A minibinder against a DUF1311 domain-containing protein

A methionine sits amid the hydrophobic side chains of the binding site on this target, a DUF1311 domain-containing protein from Geobacteraceae. The starting design, a 66-residue minibinder, laid two helices across that site. All structures were computed, and each effect on binding was a judgment of the modelled interface rather than a measurement.

Target: MRGLTITVCLLTILLTATSSHSALKITETDRIDDAYSACLDKSKGVTANMNNCSGDAISKMDKRMNQVYKALMEKLPKPKQELLKNTQRKWLAWRTTEQDLSYALDPNEGGTLQSVSAGGFAYEMLKRRVQELERYLNELEL

Starting binder: MDKLDEIREIKQYLSELMDELDKEEEEKEKNGGKGVLSKEELEELQEKVMQLYKELMRLQKEVAQQ

The predicted pose of the binder on its target:
Amino acid sequence: MRGLTITVCLLTILLTATSSHSALKITETDRIDDAYSACLDKSKGVTANMNNCSGDAISKMDKRMNQVYKALMEKLPKPKQELLKNTQRKWLAWRTTEQDLSYALDPNEGGTLQSVSAGGFAYEMLKRRVQELERYLNELEL
Amino acid sequence: MDKLDEIREIKQYLSELMDELDKEEEEKEKNGGKGVLSKEELEELQEKVMQLYKELMRLQKEVAQQ
């Protein structure tokens, strides 16, 4: 009588190394956001001060967007550079029309809240786009 | 009350308070630093404006992220 042979099923379970480690980093984007929040805290709700806070934050975040865009372009092969360039151009055009629409639809037309809200909206749109571009850059640095 | 209704109500009230605050600042500029509100009234108005503005931004961000 032949015994039953039990084949030990493989320990070929991939002990894939755990770790593409993405370091958690304080980014310049977080610093700009924190500075904007601190500026608003000091504004005491005065429209001119709040609008100045937004203008400064938008300027800094726009510079950050250009830095991240340039870093992406430096890492991408030419066909992918064209994809990024095209999508960024369309995003900029879309941003302009979305800002115009949001402003026009504001029920507080002509009031001080309309200008303050427009500044806040413009900043948040820009920050979201920068964060999207930063995610792309992180994926390339894996 | 859903978040869109809350946003609309906060916007209305906030708009009124911001207009009051800006009028006070204009009066102070015209009158050598003297407005029509007491110090305590002005500080309460400023704090309320900032509280409502921060809540409005929080609610609008939550809606946009859905």

Each variant was made by mutating the best binder so far, called the reference, and was compared with it.

1. Glu25 to Ile, Met50 to Ile and Lys54 to Tyr came together. Glu25 had touched target Val46, the binder's Met50 had rested on target Leu40, Lys44, Gly45 and Met50, and Lys54 had formed a salt bridge with target Asp41. Once these were in the sequence, predicted affinity was about unchanged, and the reference stood. Both isoleucines made sparse contact, while Tyr54 hydrogen-bonded to target Ser37 and Asp41, so gains and losses may have cancelled.

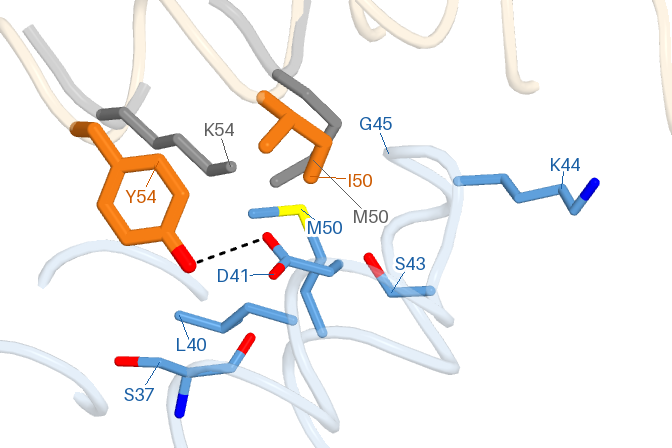
Met50 to Ile and Lys54 to Tyr near target Ser37, Leu40 and Asp41, with old side chains gray, new ones orange and target residues blue. In every panel, a dashed line is a polar contact in that particular model; the discussion ignores those that don't recur across predictions.

2. Ser15 to Ile was paired with Met50 to Ser. Ser15 had hydrogen-bonded to target Asn108, and Met50 had covered target Leu40 and its neighbors. This variant was predicted to bind less tightly. It had no reliable pose, but losing a hydrogen bond or putting a hydroxyl on a greasy patch could have hurt.

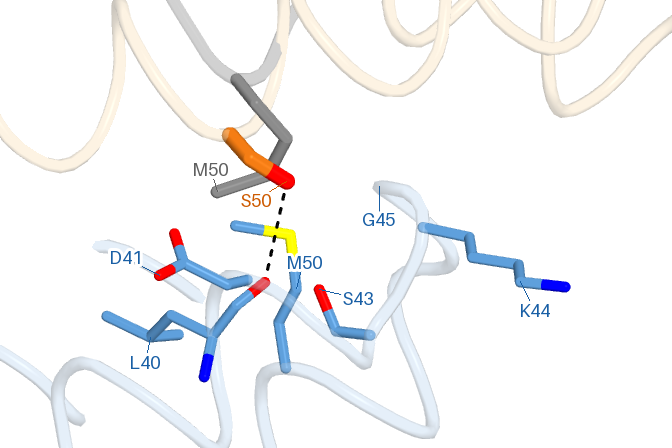
Met50 to Ser near target Leu40, Lys44 and Met50.

3. Met50 to Phe and Tyr53 to Lys altered two residues that had leaned on target Met50, with Tyr53 also touching target Val116. Computed binding strength seemed far lower. No dependable pose emerged; a rigid ring may have crowded the patch, or lysine's charge may have suited it poorly.

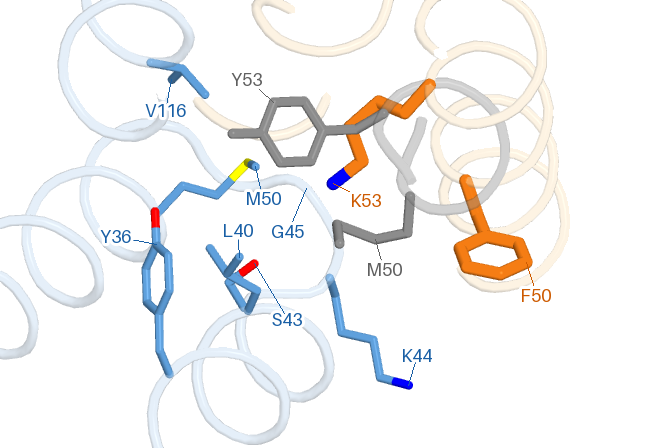
Tyr53 to Lys and Met50 to Phe near target Leu40, Met50 and Val116.

4. Lys11 to Tyr accompanied Tyr53 to Phe. Lys11 had lain against target Leu113, and Tyr53 against target Met50 and Val116. With both in place, modelled binding fell. Yet Tyr11 added hydrogen bonds to target Asp106 and Ser117, and Phe53 kept the old packing, so the contacts did not explain the decline.

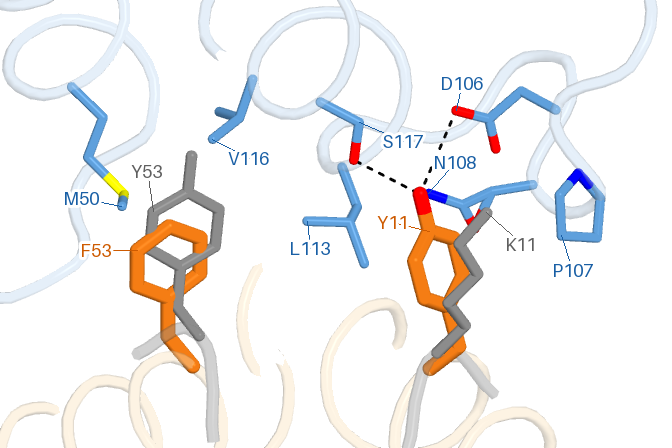
Lys11 to Tyr and Tyr53 to Phe near target Asp106, Leu113, Val116 and Ser117.

5. Leu21 to Tyr, Gln46 to Tyr and Val49 to His replaced residues that had touched the target loop from Lys44 to Val46. Binding was expected to decrease sharply. The binder could not be placed with confidence, perhaps because three rings were too bulky for that loop.

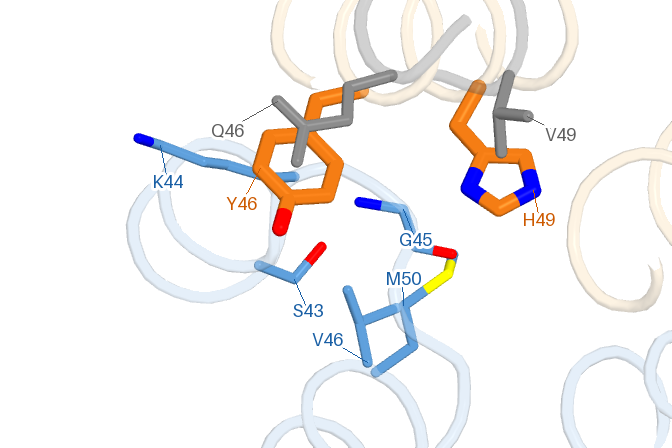
Gln46 to Tyr and Val49 to His, laid onto the reference's pose near target Lys44, Gly45 and Val46.

6. Tyr53 to Trp enlarged the ring resting on target Met50 and Val116. Afterward, predicted affinity was essentially unchanged, and the tyrosine stayed. Trp53 also reached target Leu113 and Ser117, suggesting room for a larger aromatic but little reward for it.

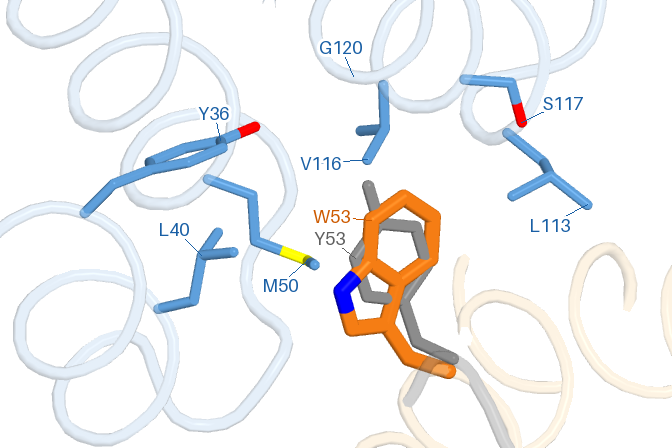
Tyr53 to Trp near target Met50, Leu113, Val116 and Ser117.

7. Met50 to Val shortened the side chain spanning target Leu40, Lys44, Gly45 and Met50. The variant was predicted to bind more tightly and became the reference. Val50 touched only Leu40, but the binder's Tyr53 gained packing on that leucine and a hydrogen bond to the backbone of target Val116. A compact hydrophobic neighbor probably let the ring settle, although the binder's Asp22 lost a hydrogen bond to target Thr47.

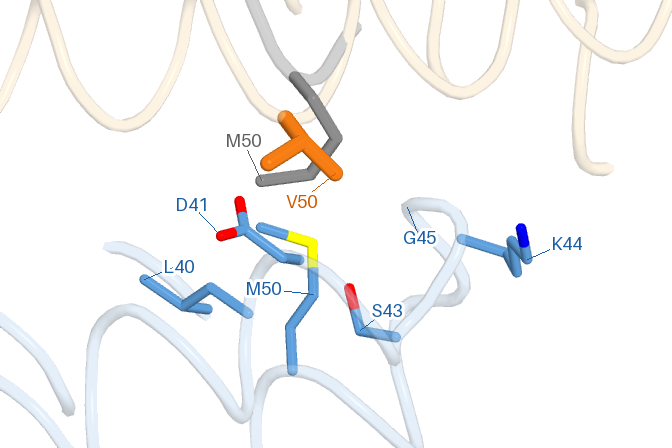
Met50 to Val near target Leu40, Lys44, Gly45 and Met50.

8. Asp22 to Lys joined Tyr53 to His. Asp22 had only grazed target Thr47 and Thr112, whereas Tyr53 had sat against target Leu40, Met50 and Val116. Modelled binding strength seemed much lower. With no trustworthy pose, the smaller, more polar ring was a plausible cause, though the charge reversal may have contributed.

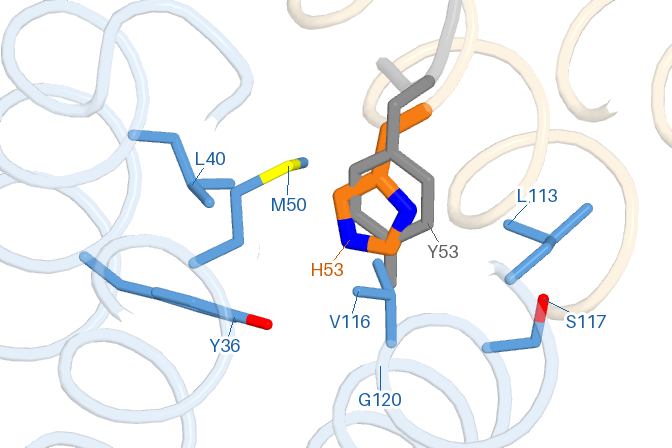
Tyr53 to His near target Leu40, Met50 and Val116.

9. Met18 to Ile, Val50 to Thr and Tyr53 to Phe were combined. Met18 had touched target Thr112 and Leu113, Val50 had met target Leu40, and Tyr53 had bonded to the target backbone at Val116. With all three in place, predicted binding fell steeply. The pose was uncertain; lost packing and the missing tyrosine hydroxyl were both possible causes.

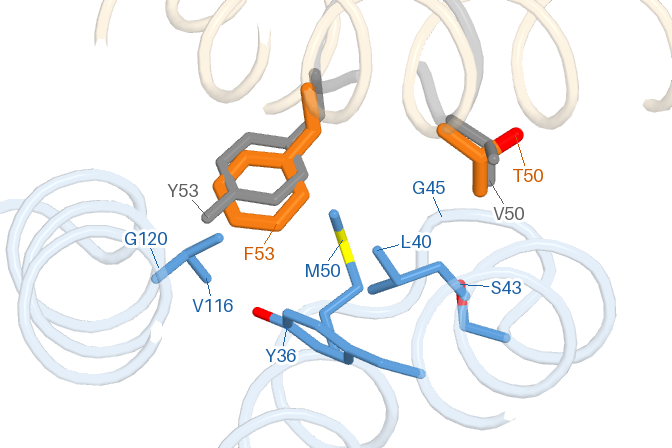
Tyr53 to Phe and Val50 to Thr near target Leu40, Met50 and Val116.

10. Leu14 to Met came with Asp22 to Glu. Leu14 had rested on target Leu113, and Asp22 had brushed target Thr47 and Thr112. Binding was expected to decrease relative to the reference. Met14 kept its contact and Glu22 only grazed Thr112, while the binder's Met18 lost its packing on that threonine. The longer side chains may have disturbed the first helix's fit.

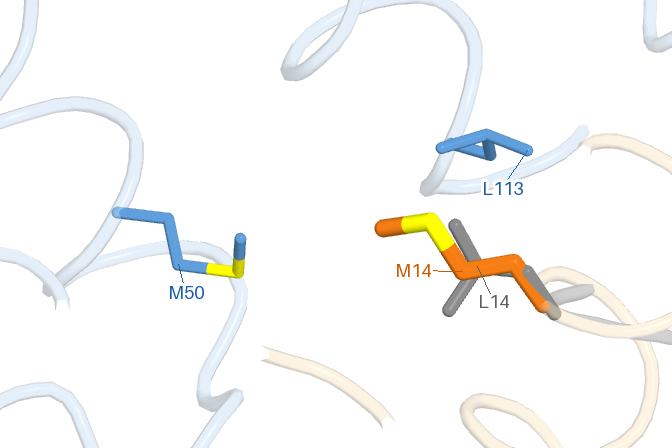
Leu14 to Met near target Met50 and Leu113.

11. Lys54 to Asp reversed the charge of a residue that had contacted target Ser37 and Leu40 and paired with target Asp41. Once it was in the sequence, computed affinity was far lower. Asp54 lost those contacts and sat close to Asp41, so repulsion between the carboxylates was a likely reason.

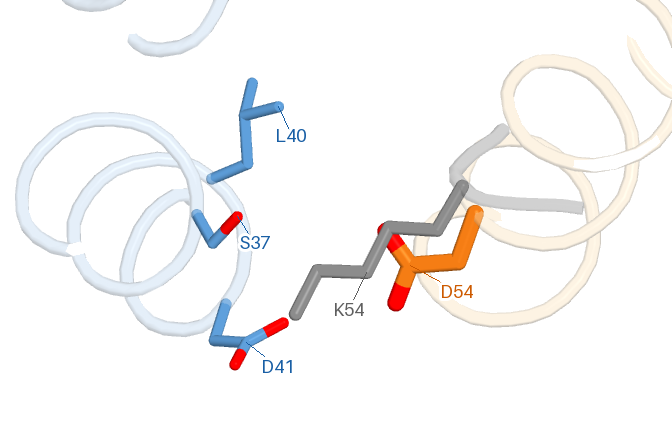
Lys54 to Asp near target Ser37, Leu40 and Asp41.

12. Gln46 to Lys was combined with Tyr53 to Arg. Gln46 had lain along target Lys44, and Tyr53 on the hydrophobic patch around target Met50. The variant was predicted to bind far less tightly. No convincing pose was found, but either new positive charge could have been unwelcome, one beside a lysine and the other on a nonpolar surface.

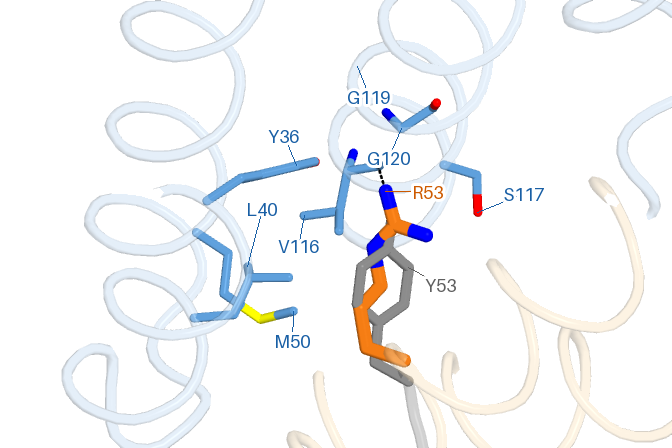
Tyr53 to Arg near target Leu40, Met50 and Val116.

13. Asp22 to Asn, Tyr53 to Phe and Met57 to His came together. Asp22 had skimmed target Thr47 and Thr112, Tyr53 had bonded to target Val116, and Met57 had touched target Tyr36. Predicted binding strength seemed much lower. Asn22 remained marginal, Phe53 packed without the hydrogen bond, and His57 left Tyr36 to bond with target Glu124. Either lost contact might have mattered.

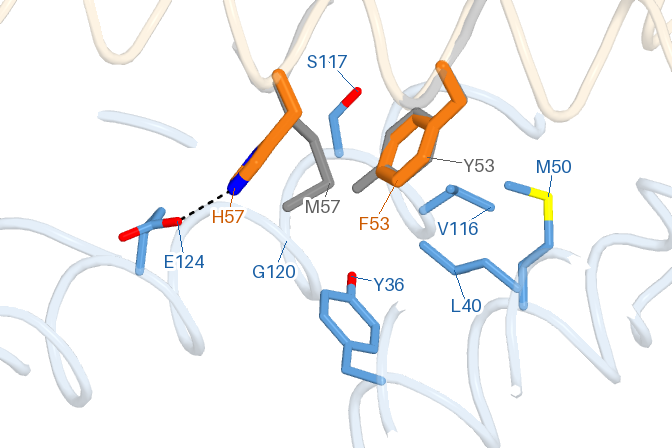
Tyr53 to Phe and Met57 to His near target Tyr36, Val116 and Glu124.

14. Leu21 to Asn and Met57 to Arg replaced residues resting on target Gly45 and Tyr36, respectively. With both in place, modelled binding rose, and this became the reference. Asn21 hydrogen-bonded to the backbone of target Lys44 and Gly45, while Arg57 kept Tyr36 and formed a salt bridge with target Glu124. The binder's Asp22 also regained its bond to target Thr47. Both mutations plausibly supplied partners for exposed polar groups, but their shares could not be separated.

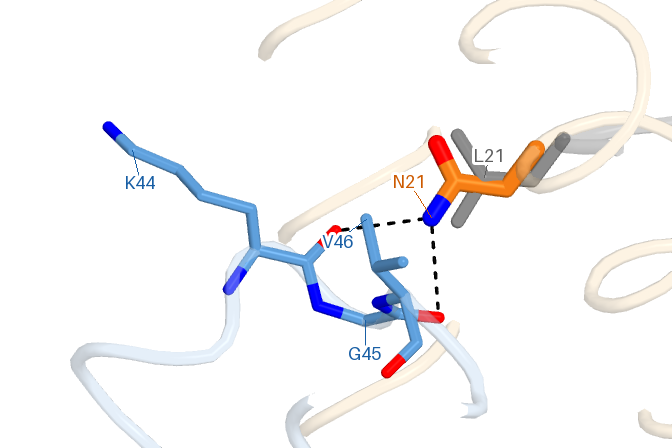
Leu21 to Asn near target Lys44, Gly45 and Val46.

15. Lys61 to Arg changed a residue that had paired with target Glu124 close to the like charge of target Lys127. Binding was expected to stay roughly level, and the reference was retained. Arg61 kept the salt bridge and avoided Lys127, apparently doing much the same job.

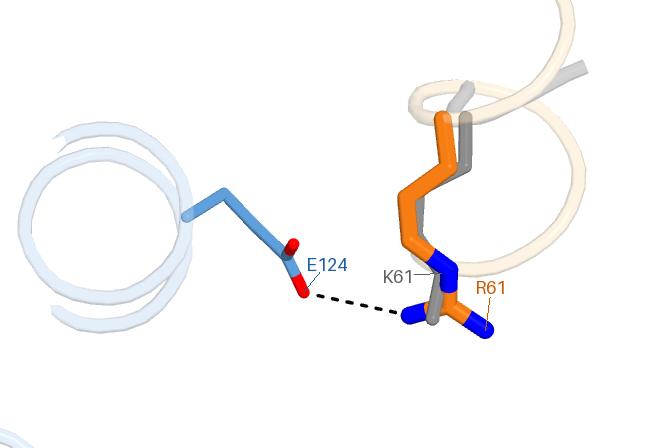
Lys61 to Arg beside target Glu124.

16. Glu24 to Val, Lys54 to Gln and Lys61 to Arg were made together. Glu24 had no stable target contact, while the lysines had paired with target Asp41 and Glu124, respectively. Once these were in the sequence, predicted affinity was higher, and all three were carried forward. Gln54 hydrogen-bonded to target Ser37 and Asp41, the binder's Arg57 and Arg61 both reached target Asp33, and Val24 remained out of contact. The wider polar network probably helped, although Arg61 alone had made little difference.

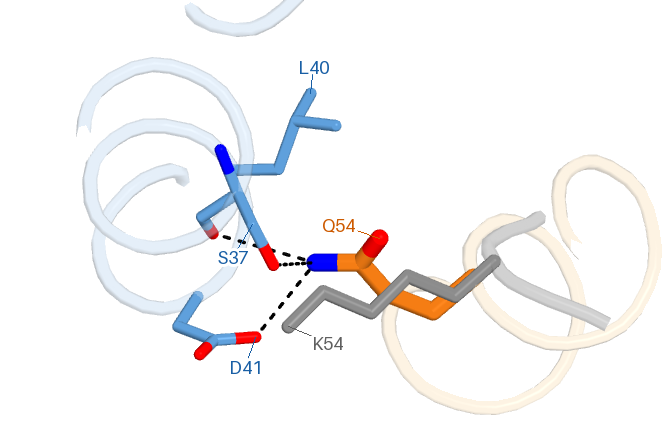
Lys54 to Gln near target Ser37, Leu40 and Asp41.

17. Gln46 to Arg put a charge on the residue lying along target Lys44. This variant was predicted to bind less tightly. Arg46 kept the packing but brought two positive charges together, which likely explained the loss.

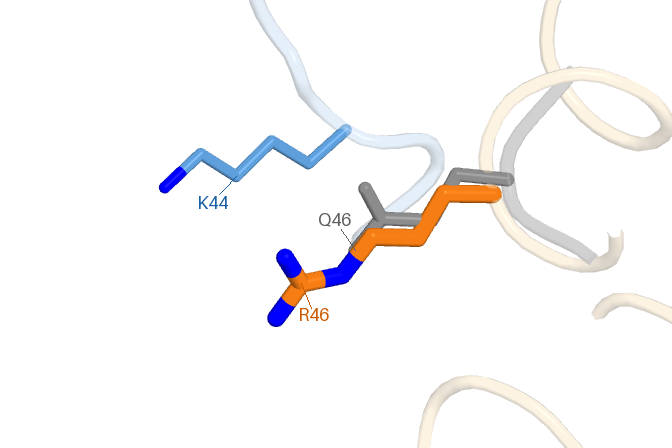
Gln46 to Arg beside target Lys44.

18. Arg58 to Lys changed a residue with no lasting target contact. Computed binding strength seemed about level, and the arginine stayed. Lys58 made no steady contact either, and it preserved the charge.

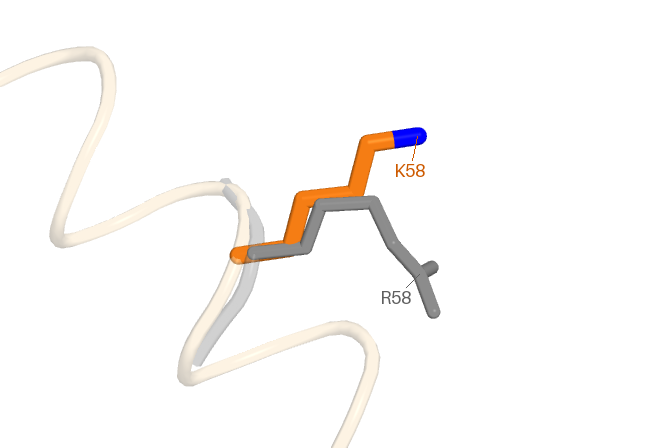
Arg58 to Lys, with no target residue close enough to be drawn.

The best design was variant 16, carrying Leu21 to Asn, Glu24 to Val, Met50 to Val, Lys54 to Gln, Met57 to Arg and Lys61 to Arg. It was predicted to bind far better than the starting design, through a confidently modelled interface.

Final binder: MDKLDEIREIKQYLSELMDENDKVEEEKEKNGGKGVLSKEELEELQEKVVQLYQELRRLQREVAQQ

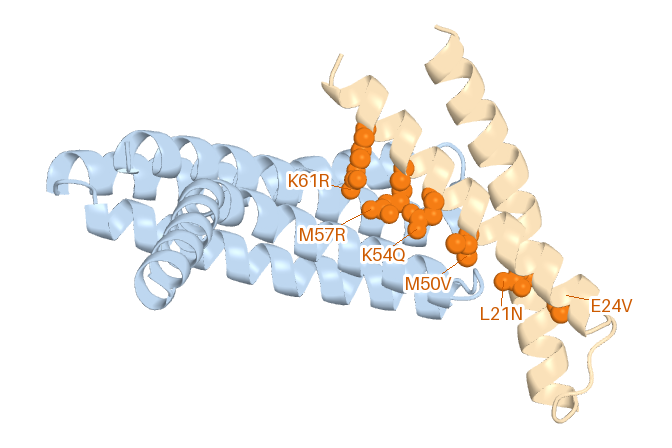
The final complex, with the target pale blue, the binder pale orange and side chains that differ from the start as orange spheres.

The predictions favored a large aromatic at binder position 53 against target Leu40, Met50 and Val116, with compact valine nearby at 50. Tyrosine served there and tryptophan was tolerated, while other replacements, always accompanied by further mutations, fared worse. Binder Lys11, Leu14, Ser15 and Met18 covered target Leu113, and Asp19 and Asp22 hydrogen-bonded to target Thr112 and Thr47.

Around this core, the predictions favored matched polar groups: asparagine at 21 for the target's loop backbone, a hydrogen-bond donor such as glutamine at 54 for target Ser37 and Asp41, and arginines at 57 and 61 for the acidic patch of target Asp33 and Glu124. They disfavored a negative charge at 54, a positive charge at 46, and several bulky rings at once against the target's Lys44 to Val46 loop.